Scientist: Which surface of the target, a DUF1033 family protein from Sporosarcina, does this nanobody cover?

The target sequence: MYEVIYMKADYEPWWMFEGWEEMVRLRQSFEELEEAIAFANSIMDEMRGCFSKEKTRKEAFTAFWNPGESTYCDGCDDDMQLYHGVFMLHDKKPFCFVKEK

The starting binder: EVQLVESGGGLVQPGGSLRLSCAASGRSFGIIGMAWYRQAPGKGRELVAGIITKNYTAYADSVKGRFTISRDNAKNTLYLQMNSLRPEDTAVYYCAAGTLLGNFESLRREESYDYWGQGTLVTVSS

Predicted complex (target, then binder):
Amino acid sequence: MYEVIYMKADYEPWWMFEGWEEMVRLRQSFEELEEAIAFANSIMDEMRGCFSKEKTRKEAFTAFWNPGESTYCDGCDDDMQLYHGVFMLHDKKPFCFVKEK
Amino acid sequence: EVQLVESGGGLVQPGGSLRLSCAASGRSFGIIGMAWYRQAPGKGRELVAGIITKNYTAYADSVKGRFTISRDNAKNTLYLQMNSLRPEDTAVYYCAAGTLLGNFESLRREESYDYWGQGTLVTVSS
């Protein structure tokens, strides 16, 4: 089972800090890999229309952001950049589906 | 904060066409779902169409094949093309936007949408 994840957090998606599941905004399951890839790519195309910055890590995680979109982190006593992350899980584990650029 | 302003409503004859627009302004980041809802007099508000991306849309059964939802991210605008209009399509049409907390079915739930426009009236009558 493949899952496409969209999350919004004050860290890039490839860190997958404990509790990352609470940052998830969209989690859609697919039986077929091709459907999951098509959905993930469709989401990333929408993100490219909204965000000026994009970075991919580990062939699995893509972050989108606009410099200056931030939130205050009380524990850090600092403003933290917000990131919009897209990645895929296969059987609950990160799946490499993004060709590196 | 996001503000949504609908336009394009009006009076149209049965069988006619109309195109609704919804301009989004303010901070739009984090919005991944948008939708059109409508409310006829004396009825509850109901989903007309929802969109995540161009290829991932949902429609009420009563409008399938007649209405098309679309989105222009560069203009931050949502559209509803309404063809083959019927008197039962008469309603106030609302634009909605949100972050979608869940899966694809969340497009169909009012709770998924955090921001709502004030509505535009569509009247289909001879």
């Amino acid at each position: 089972m493949y899952e496409v994840i969209y999350m919004k957090a004050d860290y890039e998606p490839w860190w997958m800090f404990e509790g990352w599941e609470e940052m998830v905004r969209l989690r859609q399951s697919f039986e077929e890999l091709e459907e999951a890839i098509a959905f993930a790519n469709s989401i990333m195309d929408e993100m490219r229309g909204c965000f000026s910055k994009e970075k991919t890590r580990k062939e699995a995680f893509t972050a989108f952001w606009n410099p200056g979109e931030s939130t205050y982190c009380d524990g850090c006593d600092d403003d933290m950049q917000l990131y919009h992350g897209v990645f895929m899980l296969h059987d609950k584990k990160p799946f490499c589906f993004v060709k590196e650029k | 904060e996001v503000q949504l302003v609908e336009s394009g409503g009006g009076l149209v004859q049965p069988g006619g066409s109309l195109r609704l627009s919804c301009a989004a302004s303010g901070r739009s980041f984090g919005i991944i779902g948008m939708a059109w809802y409508r409310q006829a007099p004396g009825k509850g508000r109901e989903l007309v169409a929802g969109i995540i991306t161009k290829n991932y849309t949902a429609y009420a059964d009563s409008v399938k094949g007649r209405f098309t939802i679309s989105r222009d991210n560069a203009k931050n605008t949502l559209y509803l093309q309404m063809n083959s209009l019927r008197p039962e399509d008469t309603a106030v049409y609302y634009c909605a936007a949100g972050t979608l907390l869940g899966n694809f079915e969340s497009l169909r739930r009012e709770e998924s949408y955090d921001y709502w426009g004030q509505g535009t009236l569509v009247t289909v009558s001879s």

Colleague: It covers the target's strand from Arg25 to Gln28 and a helical face carrying Phe39, Ser42, Ile43 and Glu46. The binder's CDR3 loop follows the strand, CDR2 meets the helix, and CDR1 reaches target Tyr6. Numbering runs sequentially along each chain, without an antibody scheme. All structures and binding outcomes here are computer predictions, not measurements.

Scientist: Take Phe29Pro, in CDR1, where the phenylalanine only grazes target Lys8, Phe51, Glu69 and His84. Does this mutant retain, exceed or fall short of the starting design's predicted binding?

Colleague: It falls short. No reliable bound arrangement emerges, so I can only infer that proline's restricted backbone suits the loop poorly.

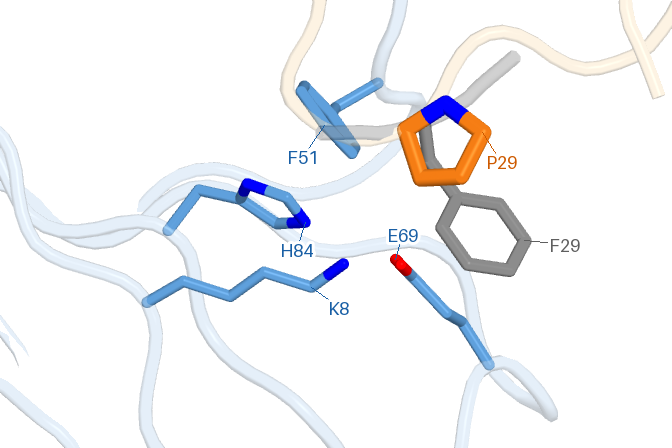
Phe29Pro beside target Lys8, Phe51, Glu69 and His84, with the old side chain gray, the new one orange and target residues blue. Dashes in these pictures mark polar contacts in a single prediction; the text counts only contacts that most of the models share.

Scientist: Next is Tyr56Val/Gly102Met. Tyr56, in CDR2, lies against target Phe39 and Ser42 and hydrogen-bonds to the Phe39 backbone. Gly102, in CDR3, pairs backbone to backbone with target Arg25 and Arg27. Is the effect on predicted affinity enhancing, neutral or detrimental?

Colleague: Strongly detrimental, and the binder cannot be placed with confidence. Either substitution, or both, could be responsible.

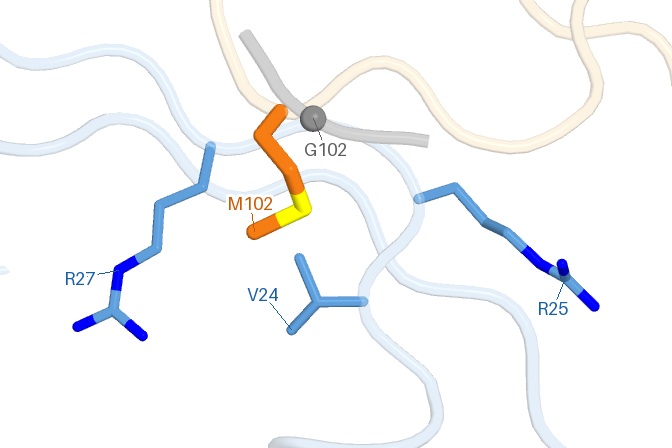
Gly102Met near target Val24, Arg25 and Arg27.

Scientist: Tyr56Phe keeps the ring but removes the hydroxyl from the residue bonded to target Phe39. Does it raise predicted binding?

Colleague: It doesn't; it lowers it, leaving the complex uncertain. That suggests the ring alone is insufficient and the hydroxyl helps anchor CDR2.

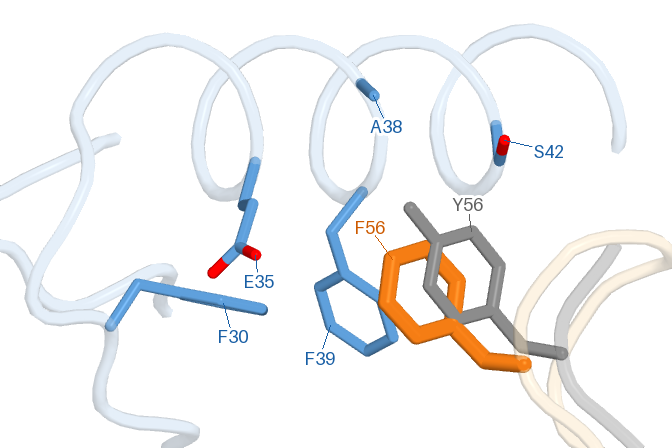
Tyr56Phe near target Glu35, Ala38, Phe39 and Ser42.

Scientist: In CDR3, Phe104 rests on target Gln28 and hydrogen-bonds to it through its own backbone. Does Phe104Arg do anything to modelled binding?

Colleague: Yes, it weakens it greatly, with no dependable structure to inspect. A flexible, charged side chain probably cannot replace the ring's flat packing surface.

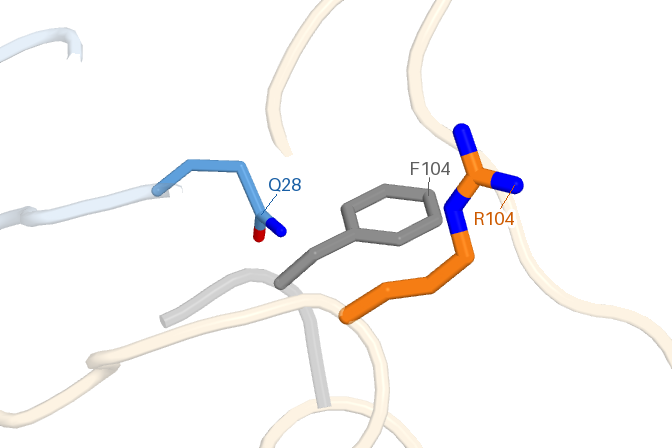
Phe104Arg beside target Gln28.

Scientist: Leu101, also in CDR3, leans on target Arg25. How would you summarise the predicted consequence of Leu101Ile?

Colleague: Essentially unaltered binding. Isoleucine only brushes Arg25, but a hydrophobic side chain of the same size seems acceptable. Leucine stays.

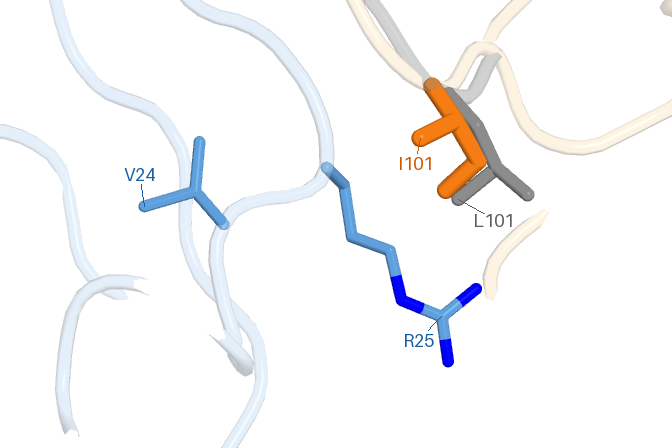
Leu101Ile beside target Val24 and Arg25.

Scientist: Leu101Lys changes that same neighbour of target Arg25. Does it match, exceed or fall short of the start's computed binding?

Colleague: It falls short, and its placement is unresolved. A positive charge close to the target's arginine may be unfavorable.

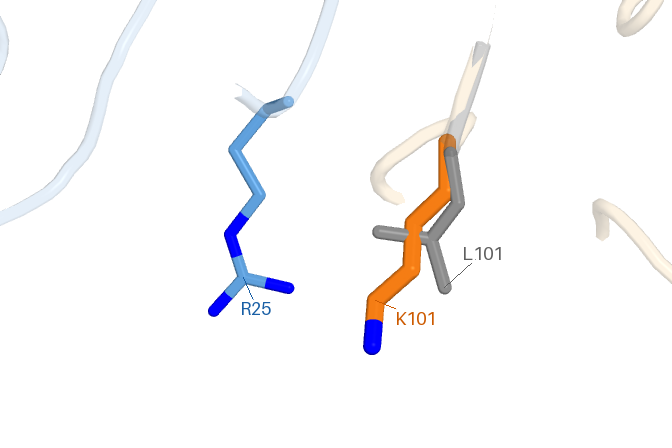
Leu101Lys beside target Arg25.

Scientist: Phe29Asn/Tyr56Leu replaces both the ring skimming target Phe51 and the tyrosine bonded to target Phe39. How would you classify its effect on predicted affinity?

Colleague: Severely detrimental, without a trustworthy complex. Losing the tyrosine's ring and hydroxyl would fit the earlier mutants, though this pair doesn't separate the two substitutions.

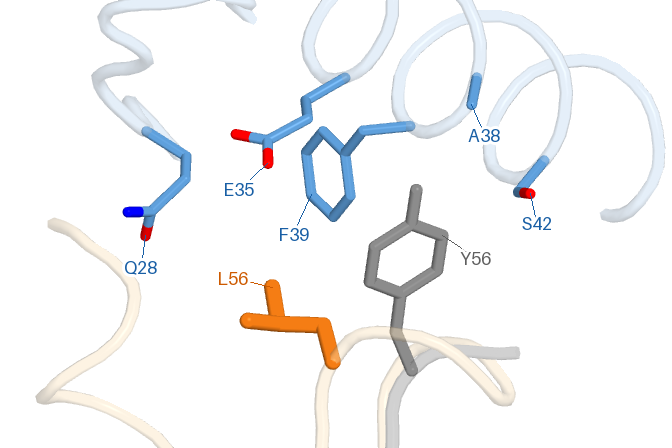
Tyr56Leu near target Gln28, Glu35, Ala38, Phe39 and Ser42.

Scientist: Does Phe29Ser alone, at that loose contact with target Phe51 and Glu69, raise predicted binding?

Colleague: It does. Ser29 sits against Phe51 and hydrogen-bonds to Glu69. A small hydroxyl-bearing residue probably suits this partly charged patch better than a bulky ring. This becomes the best design so far, and the next mutant builds on it.

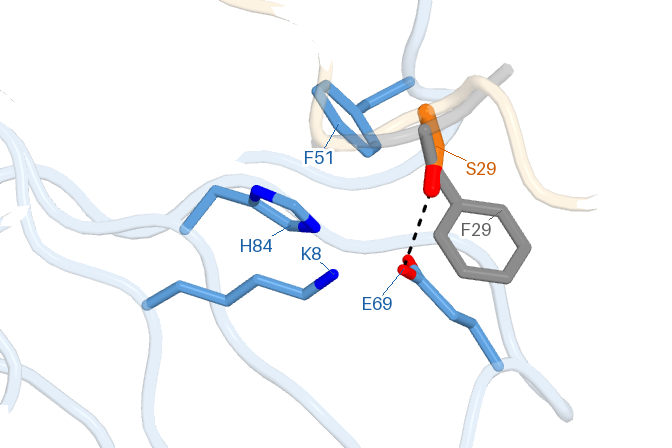
Phe29Ser among target Lys8, Phe51, Glu69 and His84.

Scientist: Asn55, in CDR2, hardly reaches target Ser42. Does Asn55Asp do anything to computed binding?

Colleague: Yes, it strengthens it. Asp55 forms a hydrogen bond to Ser42, plausibly because a carboxylate is a stronger acceptor than an amide. It is carried forward with Ser29.

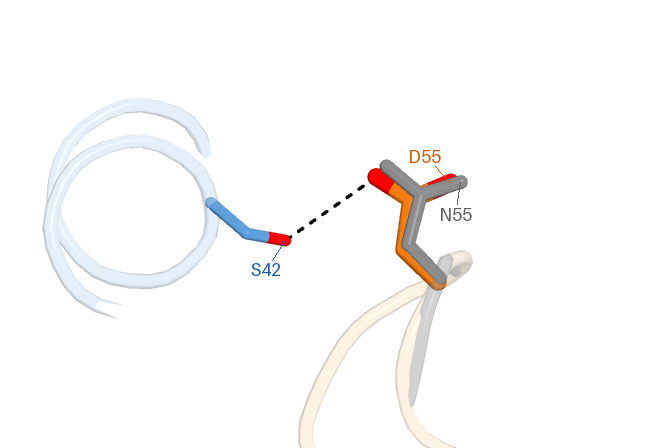
Asn55Asp beside target Ser42.

Scientist: Glu105, in CDR3, has only a glancing contact with target Gln28. What is the predicted consequence of Glu105Ala?

Colleague: Binding is about the same. Alanine's contact is just as marginal, suggesting this side chain contributes little. The substitution isn't kept.

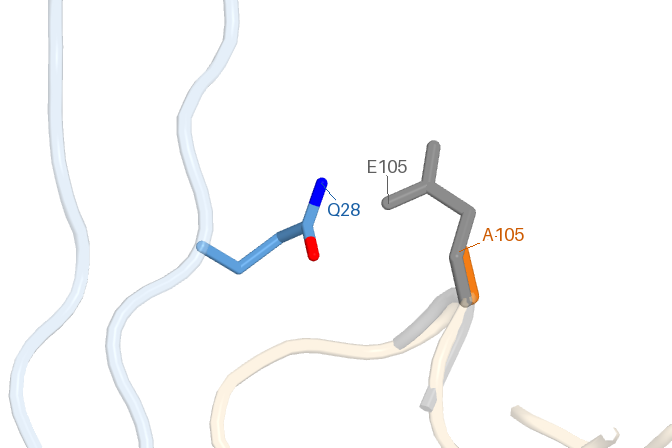
Glu105Ala beside target Gln28.

Scientist: Consider Arg27Tyr/Gly102Arg. The binder's Arg27, in CDR1, hydrogen-bonds to the backbone of target Ser70, while Gly102 pairs with the target's Arg25 and Arg27. Does this retain, exceed or fall short of the predicted binding of the best design so far?

Colleague: It roughly retains it. Tyr27 has no lasting partner, Arg102 keeps only the backbone bond to target Arg27, and binder Leu101 leaves target Leu26. However, framework Arg71 gains a salt bridge to target Glu46, which may offset those losses. Neither substitution is adopted.

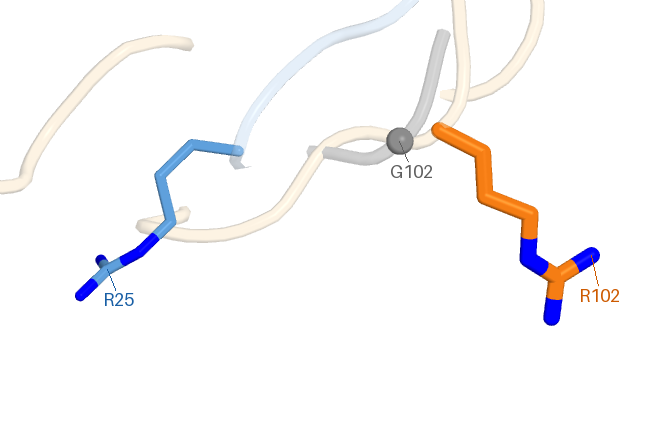
Gly102Arg beside target Arg25.

Scientist: Ile52, in CDR2, lightly touches target Leu26, Phe39, Ile43 and Glu46, and the binder's Phe104 backbone bonds to target Gln28. Is Ile52Met/Phe104Ser enhancing, neutral or detrimental for modelled affinity?

Colleague: Highly detrimental. Yet Met52 nestles against Leu26, Phe39 and Ile43, Ser104 adds a hydrogen bond to Gln28, and framework Asn73 meets target Gly49. Binder Leu101 loses target Leu26. The added contacts may not make up for the missing ring.

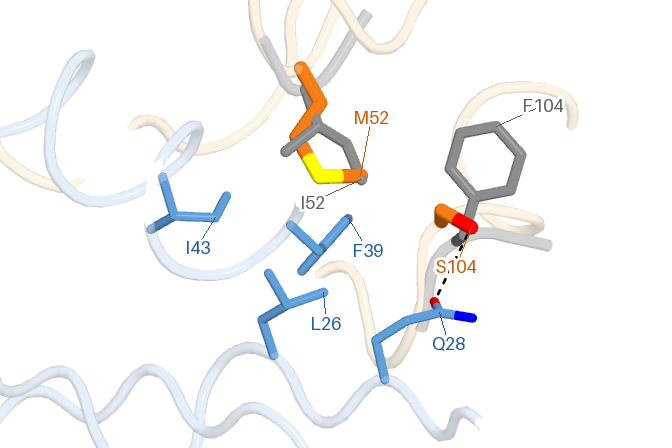
Ile52Met/Phe104Ser with target Leu26, Gln28, Phe39 and Ile43.

Scientist: Does Phe104Ser by itself, beside target Gln28, raise predicted binding?

Colleague: It doesn't; it lowers it sharply, so serine is damaging even without Met52. It keeps the backbone bond and adds another to Gln28, and binder Ile32 shifts from target Leu26 to Ile43. Binder Ser29 and Asp55 lose target Phe51 and Ser42, respectively. Perhaps the ring helps seat the whole binder.

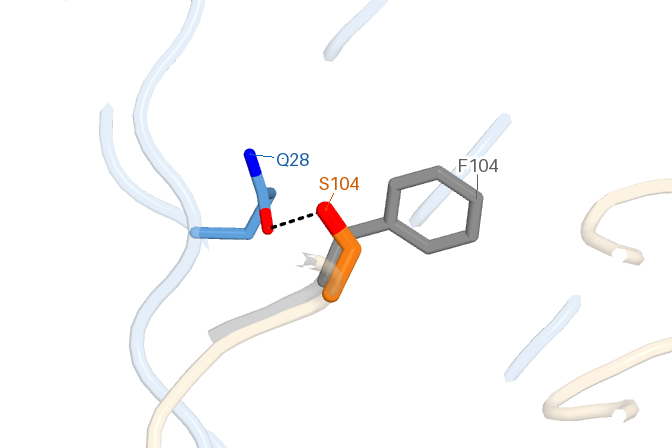
Phe104Ser beside target Gln28.

Scientist: Leu100Tyr/Phe104Tyr changes a CDR3 leucine lying on target Arg25 and the phenylalanine bonded to target Gln28. Does it affect predicted binding at all?

Colleague: Yes, it strengthens it. Tyr100 still lies on Arg25, while Tyr104 keeps the backbone bond and also presses against Gln28. Aromatic rings can stack on the flat ends of arginine and glutamine, a possible explanation, though neither substitution can be credited alone. Both join the best design so far.

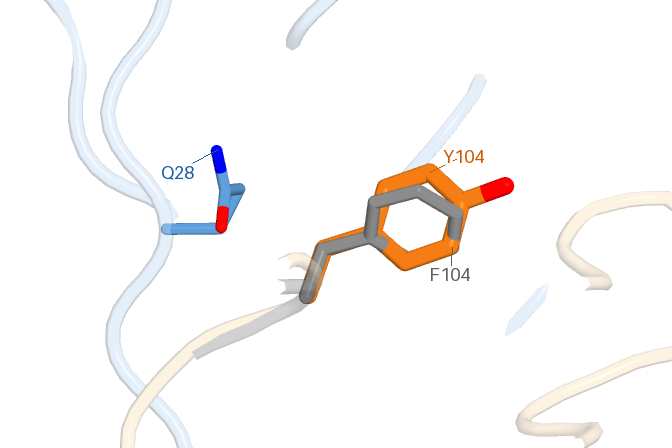
Phe104Tyr beside target Gln28.

Scientist: Binder Leu101 now pairs with the backbone of target Arg25 and contacts target Leu26. How would you summarise Leu101Tyr?

Colleague: Greatly reduced binding is predicted. The backbone pairing survives, but the Leu26 contact goes, as does binder Arg27's bond to target Ser70, although binder Arg71 gains a salt bridge to target Glu46. Tyrosine may be too bulky for a site that accepts leucine or isoleucine.

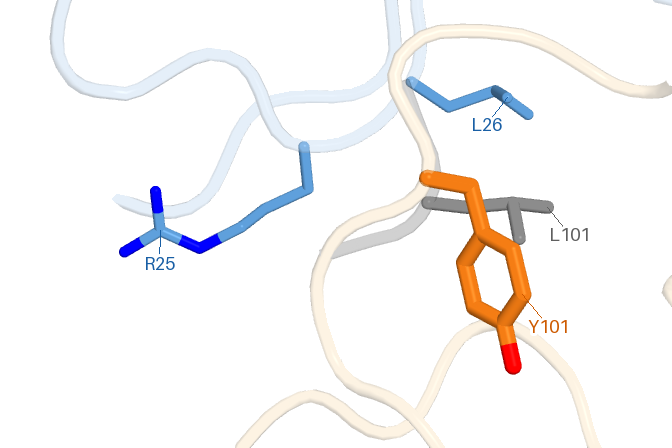
Leu101Tyr beside target Arg25 and Leu26.

Scientist: Tyr56Arg replaces the ring against target Phe39 and Ser42. Does it keep, exceed or fall short of the computed binding of the best design so far?

Colleague: It falls far short, with no convincing bound position. Arginine can donate hydrogen bonds, but this site seems to need tyrosine's ring and hydroxyl together.

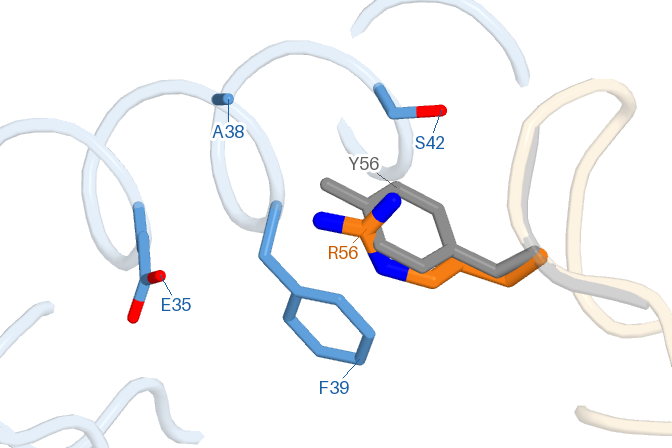
Tyr56Arg laid onto the earlier design's pose, near target Glu35, Ala38, Phe39 and Ser42.

Scientist: Binder Tyr104 both rests on target Gln28 and bonds to it. How would you classify the effect of Tyr104Leu on predicted affinity?

Colleague: Detrimental. Leucine preserves both interactions and even reaches target Phe39, but binder Arg27 and Leu101 lose target Ser70 and Leu26, respectively. Hydrophobic bulk appears to be only a partial replacement for an aromatic ring.

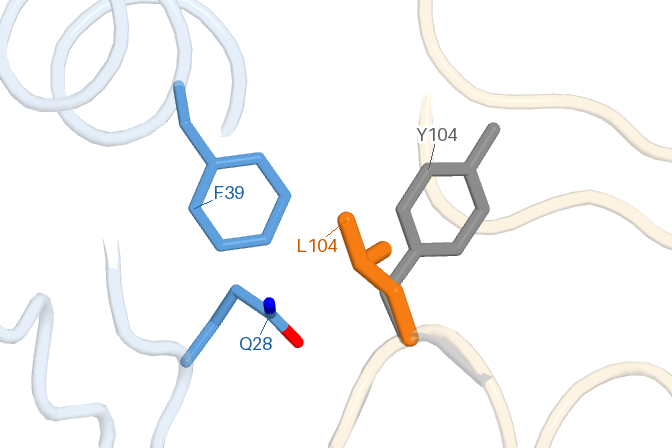
Tyr104Leu beside target Gln28 and Phe39.

Scientist: In CDR1, Arg27 bonds to the backbone of target Ser70, and Ile32 sits against target Tyr6 and Leu26. Does Arg27Gly/Ile32Asp raise modelled binding?

Colleague: It doesn't; it lowers it steeply. Gly27 makes no stable contact, and Asp32 merely grazes target Arg25. Binder Ser29 and Ile31 gain backbone bonds to target Lys8 and Tyr6, respectively, and Ile31 meets target Glu46. But binder Asn73 loses its bond to the Glu46 backbone, and Tyr104 its packing on target Gln28. Putting a charge on a hydrophobic patch is a plausible cause, though the glycine may contribute.

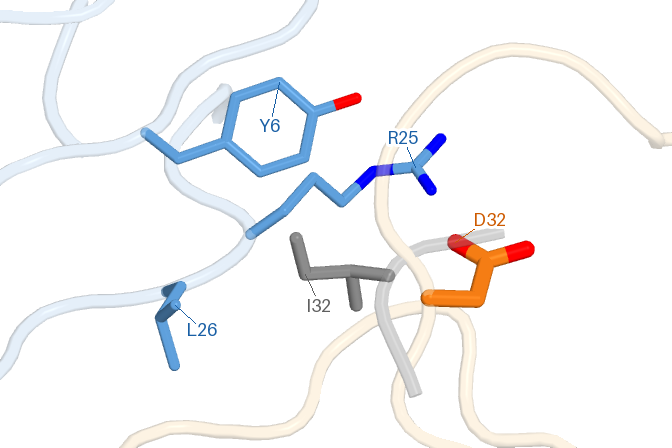
Ile32Asp near target Tyr6, Arg25 and Leu26.

Scientist: Thr53, in CDR2, hydrogen-bonds to target Ser42 and fits against Ser42, Ile43 and Glu46. What is the predicted consequence of Thr53Leu?

Colleague: Much reduced binding, with no reliable picture of the complex. Leucine lacks the hydroxyl and may also crowd the helix, so threonine stays.

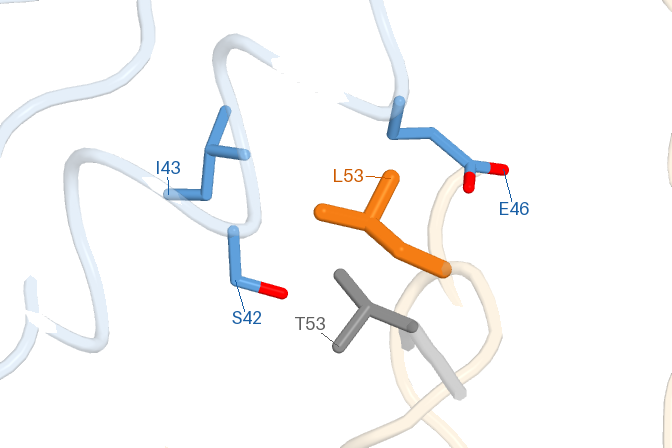
Thr53Leu beside target Ser42, Ile43 and Glu46.

Scientist: Which design ranks highest overall?

Colleague: Phe29Ser/Asn55Asp/Leu100Tyr/Phe104Tyr, which has a confidently modelled interface and is predicted to bind far better than the start.

Its sequence: EVQLVESGGGLVQPGGSLRLSCAASGRSSGIIGMAWYRQAPGKGRELVAGIITKDYTAYADSVKGRFTISRDNAKNTLYLQMNSLRPEDTAVYYCAAGTYLGNYESLRREESYDYWGQGTLVTVSS

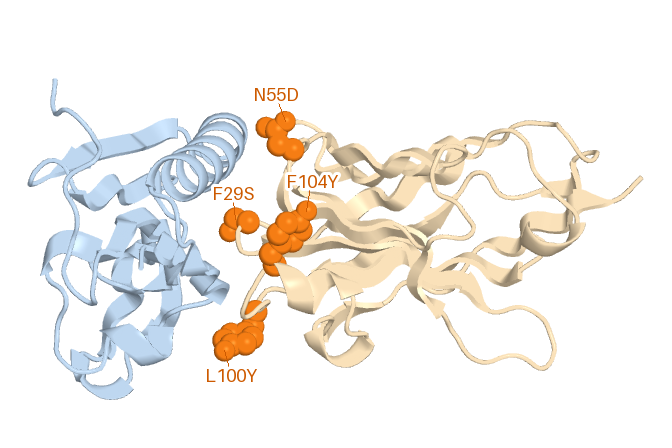
The whole final complex, with the target pale blue, the binder pale orange and side chains that differ from the start as orange spheres.

Scientist: So what does this target want from a binder?

Colleague: Along the target's strand, the predictions favor backbone hydrogen bonds from CDR3, supported by an aromatic ring at binder position 104 against target Gln28 and a medium-sized aliphatic residue at 101. Tyr100 on target Arg25 belongs to the best combination, though its own share is unknown.

On the helix, they favor binder Thr53 and Asp55 bonding to target Ser42, with Tyr56 offering both ring and hydroxyl to target Phe39. In CDR1, they favor a small serine at 29 facing target Glu69, and probably a hydrophobic residue at 32. Binder position 105 looks more forgiving.

They disfavor proline at 29, leucine at 53, replacing Tyr56, lysine or tyrosine at 101, and losing the ring at 104, even when the replacement makes extra contacts.